# Edits to a minibinder against an unannotated Actinomycetes protein

The starting design was a three-helix, 64-residue minibinder set against an unannotated protein, or possibly one domain of it, from an Actinomycetes bacterium. Nothing was measured in a laboratory; all structures and outcomes were computed.

Target sequence: MRGQVARLHAEDTGSELLTTGEAAALLGVSRQQVVDLCDEGQLPHSWAGKHRRLLRQDVETLALGNRRMTRDQTRSMLLAHAIAGRVAVDPEGSRTVARENLQRMLAAAPRGGARVWLQEWERLLDGSLIGLLSALTSPTPRSRELRQNNPFAGVLSEEERTAVLAASRDAGRR

Starting binder sequence: MEKFKKELEIFFDNLVKSGADEEEIMKFFKNFEVYVPANGDISEEEGEELQDAFEELMEERFGQ

Co-folded model of the target and the binder:
């Protein structure tokens, strides 16, 4: 186990110690990505027991080098992550809802560009769970098209959707 | 919060049951924040507990 580091007195906001979660929020990435950056030596850190601590100034310096997502991109990804979480917890129920939605969507758009993406969703729903979740959450242009045509309306509870909208507003403020 | 830990474990085990291996799960969670939308009210302590729980699941399921 790495040794403990005595708590430092923070006199400036730049010397404030952050958790991996706070650093993740500032960088617009997952907590696991912050852990990986620390382990790869790209983000300086210290230890408070078994948990990592990062200086705000180091996190903010890295954040200035990275492009931040826009408010709309943040909302889109937060919704996708919420849907993916619900799907992962209840795959059979979520697939049932999605298949019912797909039937209606295909009937409404029997020809057109969106049909290609709806047919891809059919294949994804019949495939592996991790393949389905990756299609929802990947930052690729293909996944962006899939999300615009996703069949998961109604998978989020009203409470979950409200929480996502609230989180999207907070993430968009600077 | 016990709800979020239960959901994380179910999430994780459904991935394992569906055939995902260690590399696939780690890569997926590198880009995924399962607790962000429902976690508007989660404390930093709870966030750290969820990260610990994830690391324990990885070690328990795939460690040597």
């Amino acid at each position: 186990m790495r040794g403990q580091v005595a708590r430092l007195h923070a006199e400036d906001t730049g010397s404030e110690l952050l958790t991996t979660g706070e650093a993740a929020a500032l960088l617009g990435v997952s907590r696991q990505q912050v852990v990986d950056l620390c382990d790869e030596g790209q983000l300086p850190h210290s230890w408070a027991g078994k948990h990592r601590r990062l200086l705000r100034q180091d996190v903010e310096t890295l954040a200035l080098g990275n492009r931040r997502m826009t408010r709309d991109q943040t909302r889109s990804m937060l919704l996708a992550h919420a849907i993916a979480g619900r799907v992962a917890v209840d795959p059979e129920g979520s697939r049932t809802v999605a298949r019912e939605n797909l039937q209606r969507m295909l009937a409404a758009a029997p020809r057109g560009g969106a049909r290609v993406w709806l047919q891809e969703w059919e294949r994804l729903l019949d495939g592996s769970l991790i393949g389905l979740l990756s299609a929802l959450t990947s930052p690729t242009p293909r996944s962006r098209e899939l999300r615009q045509n996703n069949p998961f309306a109604g998978v989020l509870s009203e409470e979950e959707r409200t929480a996502v909208l609230a989180a999207s507003r907070d993430a968009g403020r600077r | 919060m016990e709800k979020f830990k239960k959901e994380l474990e179910i999430f994780f085990d459904n991935l394992v049951k569906s055939g995902a291996d260690e590399e696939e799960i780690m890569k997926f969670f590198k880009n995924f924040e399962v607790y962000v939308p429902a976690n508007g009210d989660i404390s930093e302590e709870e966030g750290e507990e969820l990260q610990d729980a994830f690391e324990e699941l990885m070690e328990e399921r795939f460690g040597q």

Binder helices 1 and 2 lay across a largely nonpolar target surface that included Ala84, Ala88, Val89, Leu129, Ile130 and Leu133. Helix 2 also reached target His81 and residues around Arg31, while helix 3 met target Thr19, Lys50, His51 and Arg53. Every edit was made in the binder, and each trial was compared with the baseline, the best design up to that point.

## Trial 1: p.Glu33Pro

Binder Glu33, in helix 2, hydrogen-bonded to the backbone of target Arg31 and, through its own backbone, to His81. The variant's predicted affinity was lower than the baseline's, and it could not be placed reliably on the target. Proline lacks both a carboxylate and a backbone NH, so it may have disrupted these bonds or the local helix.

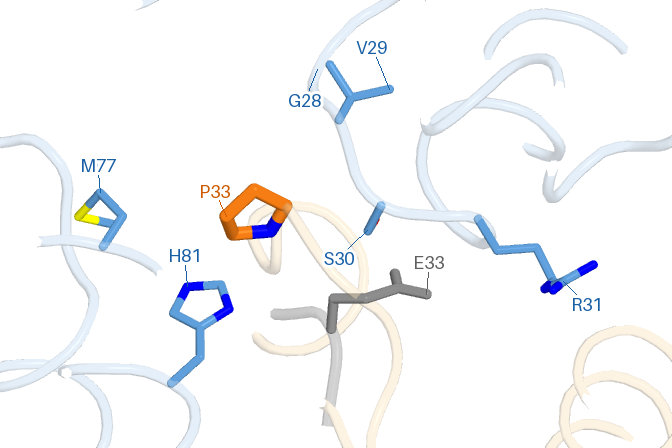
The p.Glu33Pro variant superposed on the earlier pose near target Arg31 and His81, with the old side chain gray, the new one orange and target residues blue. Each close-up shows one of several predicted models, with close polar atoms joined by dashes; some don't hold up in repeat predictions, and the text doesn't count them.

## Trial 2: p.Asn14Trp and p.Gln51Lys

Binder Asn14, in helix 1, hydrogen-bonded to the backbone of target Ala88; Gln51, in helix 3, lay against target Arg31 and hydrogen-bonded to Gln32. With both edits, the binder was predicted to grip far worse. No dependable pose emerged. Tryptophan may have been too bulky to replace the amide, or lysine may have been repelled by Arg31.

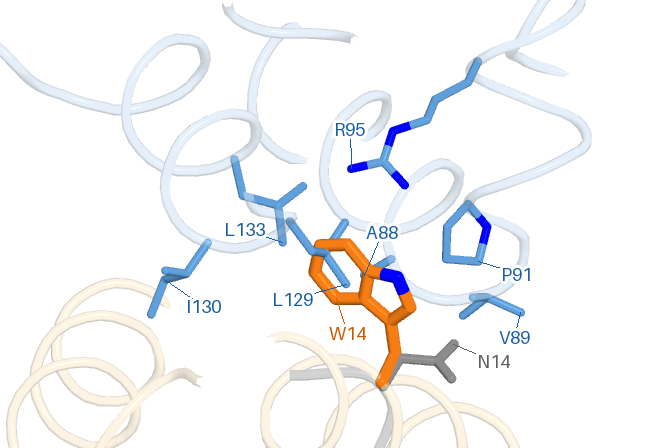
The p.Asn14Trp edit, overlaid on the earlier pose near target Ala88, Val89 and Pro91.

## Trial 3: p.Asn14Asp, p.Leu15Glu and p.Phe28Tyr

Besides Asn14, these edits replaced binder Leu15, which touched target Leu129 and Ile130, and Phe28 of helix 2, which touched Ile130, Leu133 and Ser134. The variant showed a computed loss in affinity, and its placement was uncertain. All three edits added charge or polarity beside a nonpolar surface, where shedding water was probably costly, but their effects were not separated.

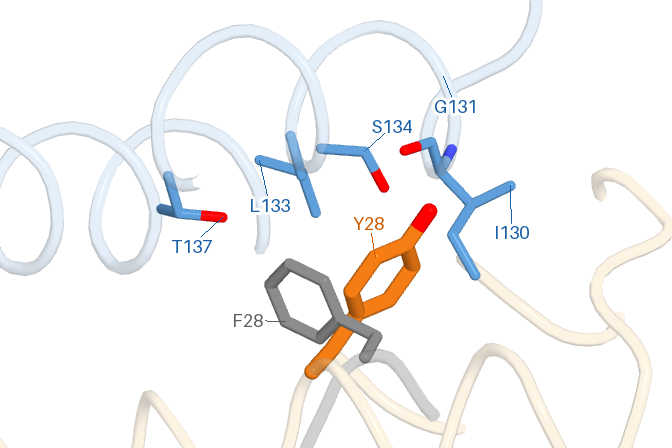
The p.Phe28Tyr edit, overlaid on the earlier pose near target Ile130, Leu133 and Ser134.

## Trial 4: p.Phe28Lys

Here only the Phe28 ring, resting on target Ile130, Leu133 and Ser134, was replaced. The edit was expected to weaken binding greatly, and the model found no trustworthy pose. This patch probably needed a nonpolar partner and offered nothing to offset a buried positive charge. The starting design remained the baseline.

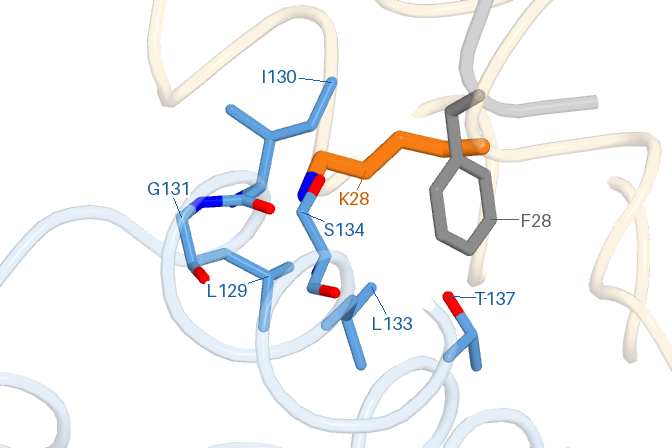
The p.Phe28Lys edit, overlaid on the earlier pose near target Ile130 and Leu133.

## Trial 5: p.Lys30Pro

Binder Lys30, in helix 2, formed a salt bridge with target Asp36, touched Gln33 and made a backbone hydrogen bond to Ser30. Against the baseline, predicted binding was stronger, and the variant became the new baseline.

Pro30 had no consistent target contact. The binder shifted, losing the hydrogen bonds from its Glu44 to target Thr19 and its Glu48 to His51. These losses did not explain the gain, although proline may have favored a helix shape that fitted better.

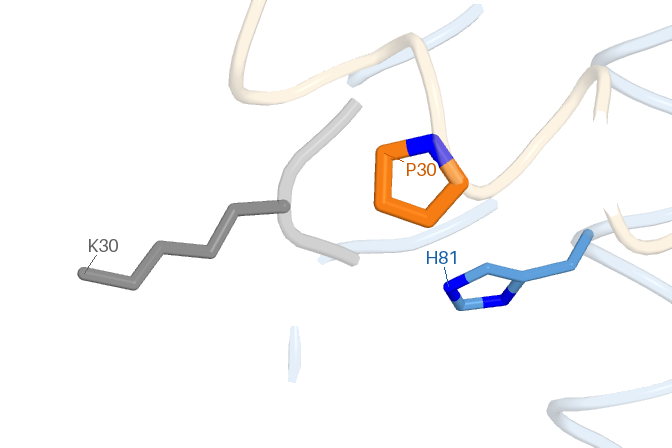
The p.Lys30Pro edit near target His81, with the old binder superposed on the new pose.

## Trial 6: p.Glu24Tyr and p.Val34Met

In helix 2, binder Glu24 grazed target Ile130, and Val34 sat against Leu78, His81 and Ala82. Predicted affinity fell below the baseline's.

Tyr24 packed against Ile130 and Met34 kept valine's partners. As the pose moved, binder Asn31 gained hydrogen bonds to His81, but Leu15 left target Leu129. The larger side chains may have displaced the binder from a better fit.

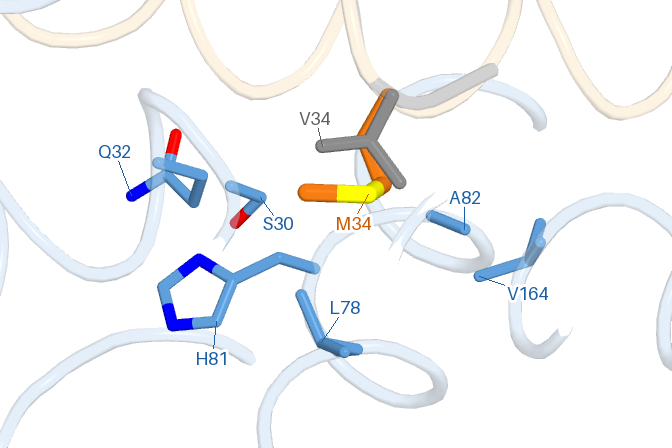
The p.Val34Met edit near target Leu78, His81 and Ala82, with the old binder superposed on the new pose.

## Trial 7: p.Asp21Ser, p.Val34Glu and p.Pro37His

Binder Asp21, in a loop, and Pro37, in helix 2, had no lasting target contacts in the baseline; Val34 touched Leu78, His81 and Ala82. With these edits, the binder was modelled to grip better, and all three were carried forward.

Ser21 and His37 also lacked lasting contacts, while Glu34 lay against His81 and Ala82. The pose shifted, bringing binder Glu24 onto target Ile130 and Phe28 onto Ser134. That seating may have helped, but no single edit could be credited.

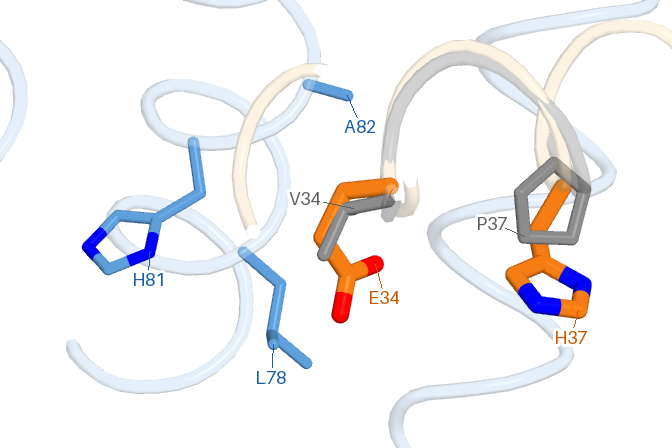
The p.Val34Glu and p.Pro37His edits with target Leu78, His81 and Ala82.

## Trial 8: p.Glu24Ala and p.Ala38Lys

Binder Glu24 now rested on target Ile130, and Ala38, in helix 2, on Glu160. The variant showed a large predicted loss in affinity.

Ala24 no longer held Ile130, and Lys38 only brushed Glu160 despite their opposite charges. The binder moved, and its Asn39 also left Glu160. Lost packing at position 24, crowding at 38, or both could have been responsible.

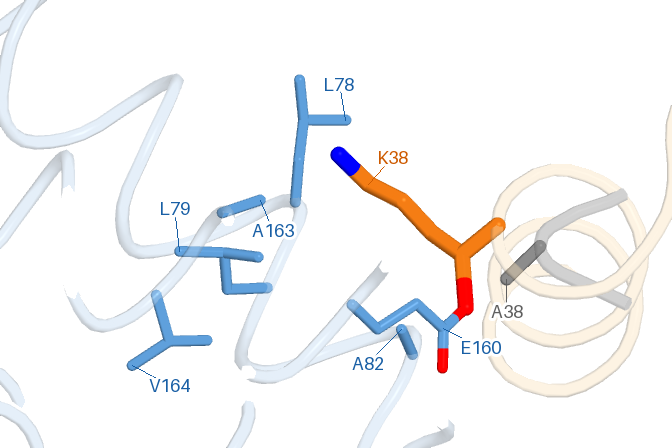
The p.Ala38Lys edit near target Ala82, Glu160 and Val164.

## Trial 9: p.Phe28Leu

Binder Phe28 contacted target Leu133 and Ser134 in this baseline. The edit was expected to weaken binding, and the variant was set aside.

Leu28 kept Leu133 but not Ser134. Elsewhere, binder Pro30 gained contact with target Val35, and binder Gln51 with target His51. Leucine preserved the nonpolar character but perhaps filled the site less fully in this setting.

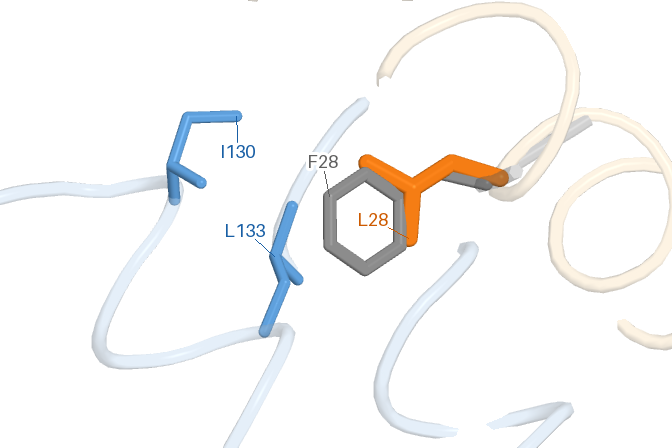
The p.Phe28Leu edit near target Ile130 and Leu133, with the old binder superposed on the new pose.

## Trial 10: p.Phe28Leu and p.Asn31Ala

The same replacement of Phe28 was paired with an edit at binder Asn31, which hydrogen-bonded to target His81 and touched Ala84. Computed binding was stronger than the baseline's, and both edits were kept.

Leu28 touched Leu133, Ala31 packed against His81 and Ala84, and binder Glu34 reached target Leu78. Binder Asn14 lost a hydrogen bond to the Val89 backbone, and Leu15 left Leu129. Comparison with trial 9 showed that p.Asn31Ala made the difference when Leu28 was present. A methyl group probably let helix 2 settle more snugly than the amide had.

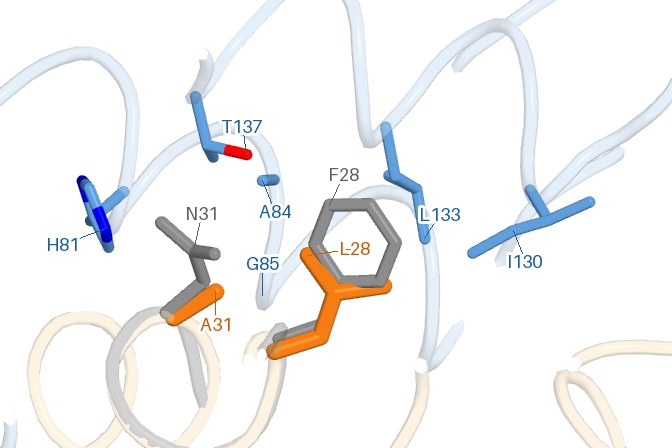
The p.Asn31Ala and p.Phe28Leu edits near target His81, Ala84 and Leu133, with the old binder superposed on the new pose.

## Trial 11: p.Ala31Leu and p.Glu33His

Binder Ala31 sat against target His81 and Ala84, and Glu33 formed a salt bridge with target Arg31. Predicted affinity was far lower than the baseline's, and the binder's position became uncertain. Leucine may have overfilled a tight space, while histidine removed the negative charge that had paired with Arg31; either could have sufficed.

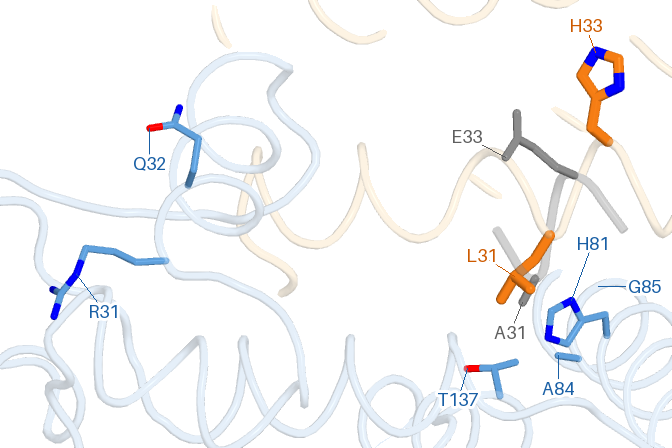
The p.Ala31Leu and p.Glu33His edits near target Arg31, His81 and Ala84.

## Trial 12: p.Ala31Asn, p.Asn39Lys and p.Gln51Glu

Binder Ala31 touched target His81 and Ala84, Asn39 hydrogen-bonded to Glu160, and Gln51 skimmed Arg31. With these edits, the binder was predicted to grip worse.

Asn31 regained hydrogen bonding to His81, and Glu51 bonded to target His51 and formed a salt bridge with Arg53. Lys39 touched Glu160 but approached the like-charged Arg86. Among other changes, binder Leu15 regained Leu129, whereas Ile10, Glu24 and Glu34 left Val89, Ile130 and Leu78, respectively. The new polar bonds apparently did not offset the repulsion and lost packing.

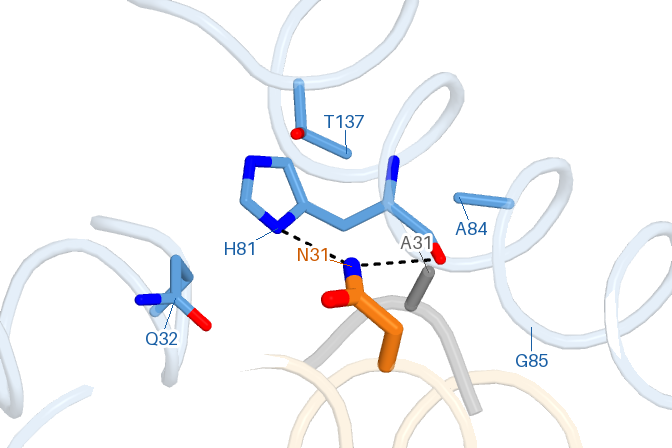
The p.Ala31Asn edit near target His81 and Ala84.

## Trial 13: p.Glu34Asp and p.Gln51Glu

Binder Glu34 lay along target Leu78, His81 and Ala82, while Gln51 had only marginal contact with Arg31. The computed result was a large loss in affinity.

Asp34 hydrogen-bonded to His81 but lost Leu78 and Ala82. Glu51 paired with target Arg31 and His51, and binder Tyr35 and His37 gained contacts, yet Ala31 left Ala84 and Ala38 left Glu160. Aspartate may have offered too little nonpolar surface, or Glu51 may have pulled the binder out of position.

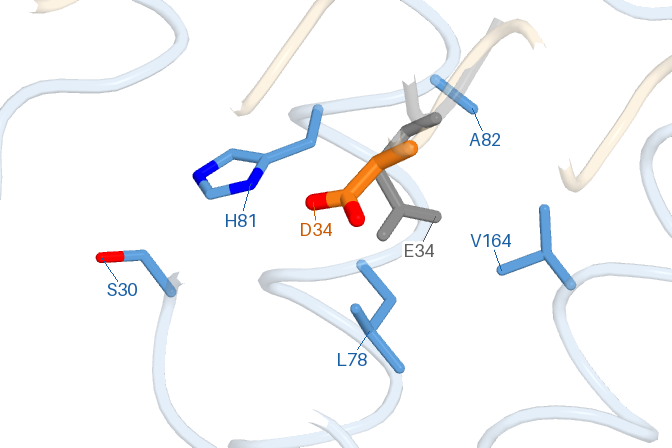
The p.Glu34Asp edit near target Leu78, His81 and Ala82.

## Trial 14: p.Ile10Thr and p.Asn39Gln

Binder Ile10, in helix 1, touched target Val89, and Asn39, in helix 2, packed against and hydrogen-bonded to Glu160. The pair was expected to improve binding and entered the baseline.

Thr10, branched like isoleucine, kept the Val89 contact, while Gln39 lost the hydrogen bond and scarcely reached Glu160. The contacts did not account for the improvement.

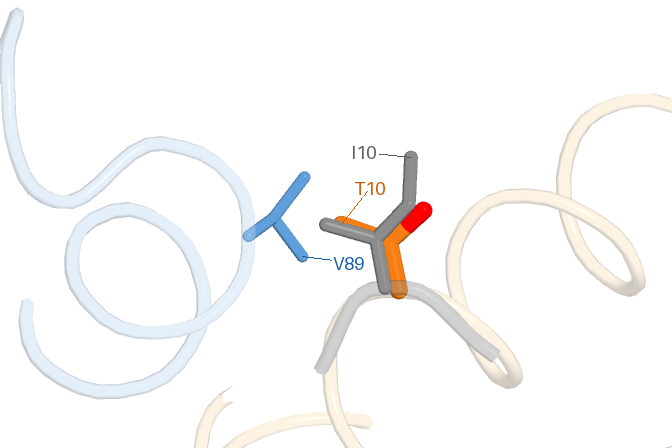
The p.Ile10Thr edit beside target Val89.

## Trial 15: p.Glu7Asp

Binder Glu7, in helix 1, leaned on target Val89. Predicted binding was about equivalent to that of the baseline, which was retained. Asp7 still touched Val89, suggesting that the extra methylene of glutamate mattered little here.

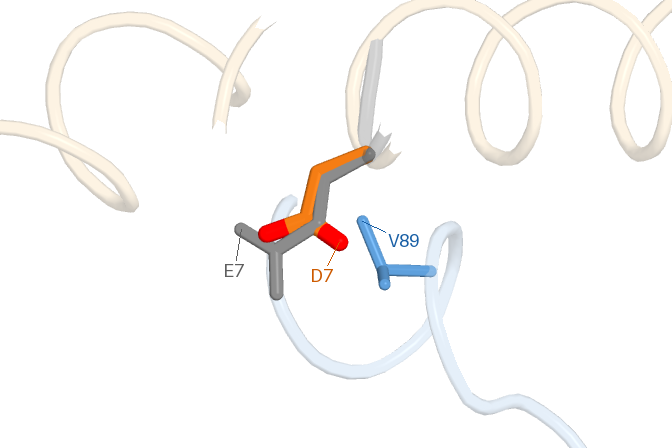
The p.Glu7Asp edit beside target Val89.

## Trial 16: p.Glu7Asp and p.Ser43Thr

The edit at Glu7, beside target Val89, was combined with one at binder Ser43, a loop residue without a persistent target contact. Modelled affinity was similar to the baseline's, and neither edit was kept. Asp7 again met Val89, and Thr43 remained uninvolved, so its added methyl probably had little to act on.

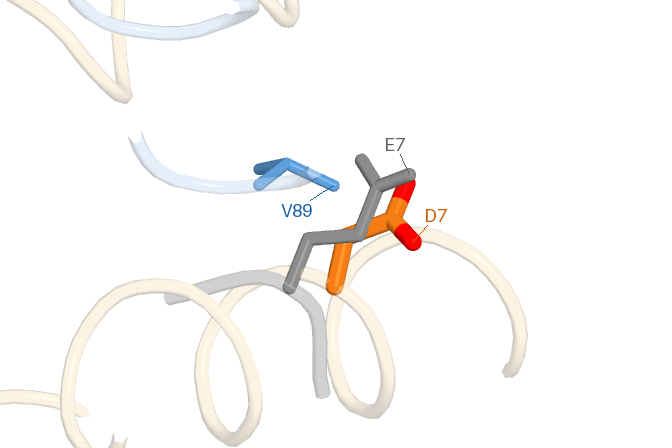
The p.Glu7Asp edit of this variant next to target Val89.

## Trial 17: p.Gln51Ser

Binder Gln51 had no regular target contact in this baseline. With the edit, the binder was predicted to grip about the same, and the baseline stood. Ser51 also made no regular contact, consistent with a position now outside the interface.

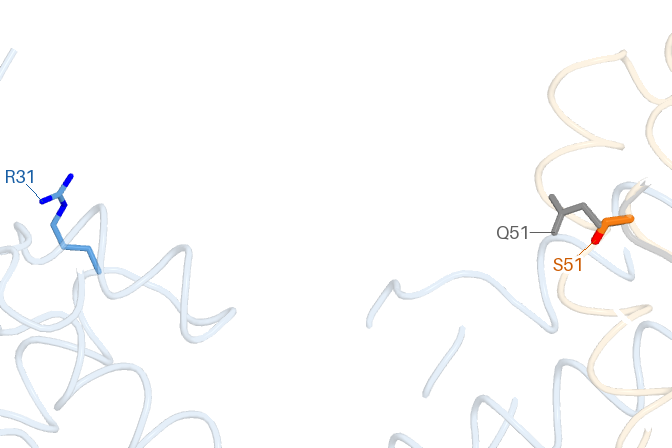
The p.Gln51Ser edit with target Arg31.

## The final design and what the predictions favored

The best design came from trial 14 and carried p.Ile10Thr, p.Asp21Ser, p.Phe28Leu, p.Lys30Pro, p.Asn31Ala, p.Val34Glu, p.Pro37His and p.Asn39Gln. It was predicted to bind far better than the starting design, with a confidently modelled interface.

Final binder sequence: MEKFKKELETFFDNLVKSGASEEEIMKLFPAFEEYVHAQGDISEEEGEELQDAFEELMEERFGQ

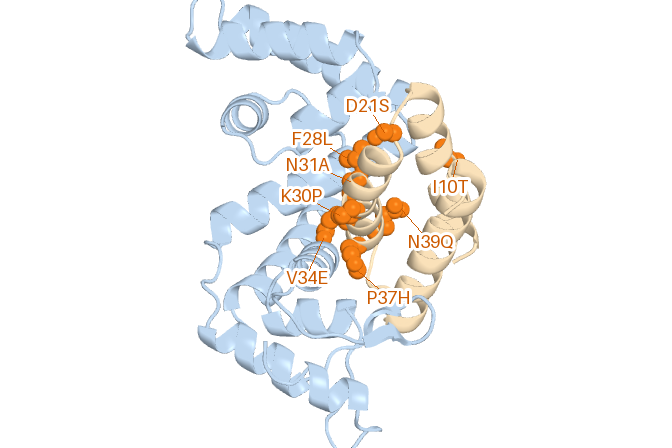
The final complex, with the target pale blue, the binder pale orange and side chains that differ from the start as orange spheres.

The predictions favored close packing by binder helices 1 and 2. Glu7, Thr10, Phe32 and Tyr35 surrounded target Val89, Phe11 covered Ala88, and Leu15, Ala20, Glu24 and Leu28 covered Leu129, Ile130 and Leu133. Small polar side chains bonded to the target backbone: Asn14 at Ala88, and Ser18 at Leu129 and Ile130.

Position 28 appeared to need a nonpolar side chain, with leucine favored when accompanied by a small alanine at 31, against target His81 and Ala84. Proline was favored over lysine at 30. Variants with several edits gave more tentative support for Glu34 along target Leu78, His81 and Ala82, Ala38 against Glu160, and keeping Glu24 and Glu33.

The predictions argued against lysine at 28 and proline at 33 and, less directly, against bulk at 14, 31 or 38 and charge at 14 or 15. Extra hydrogen bonds and salt bridges, particularly from helix 3, did not improve predicted binding when packing along the main surface was lost.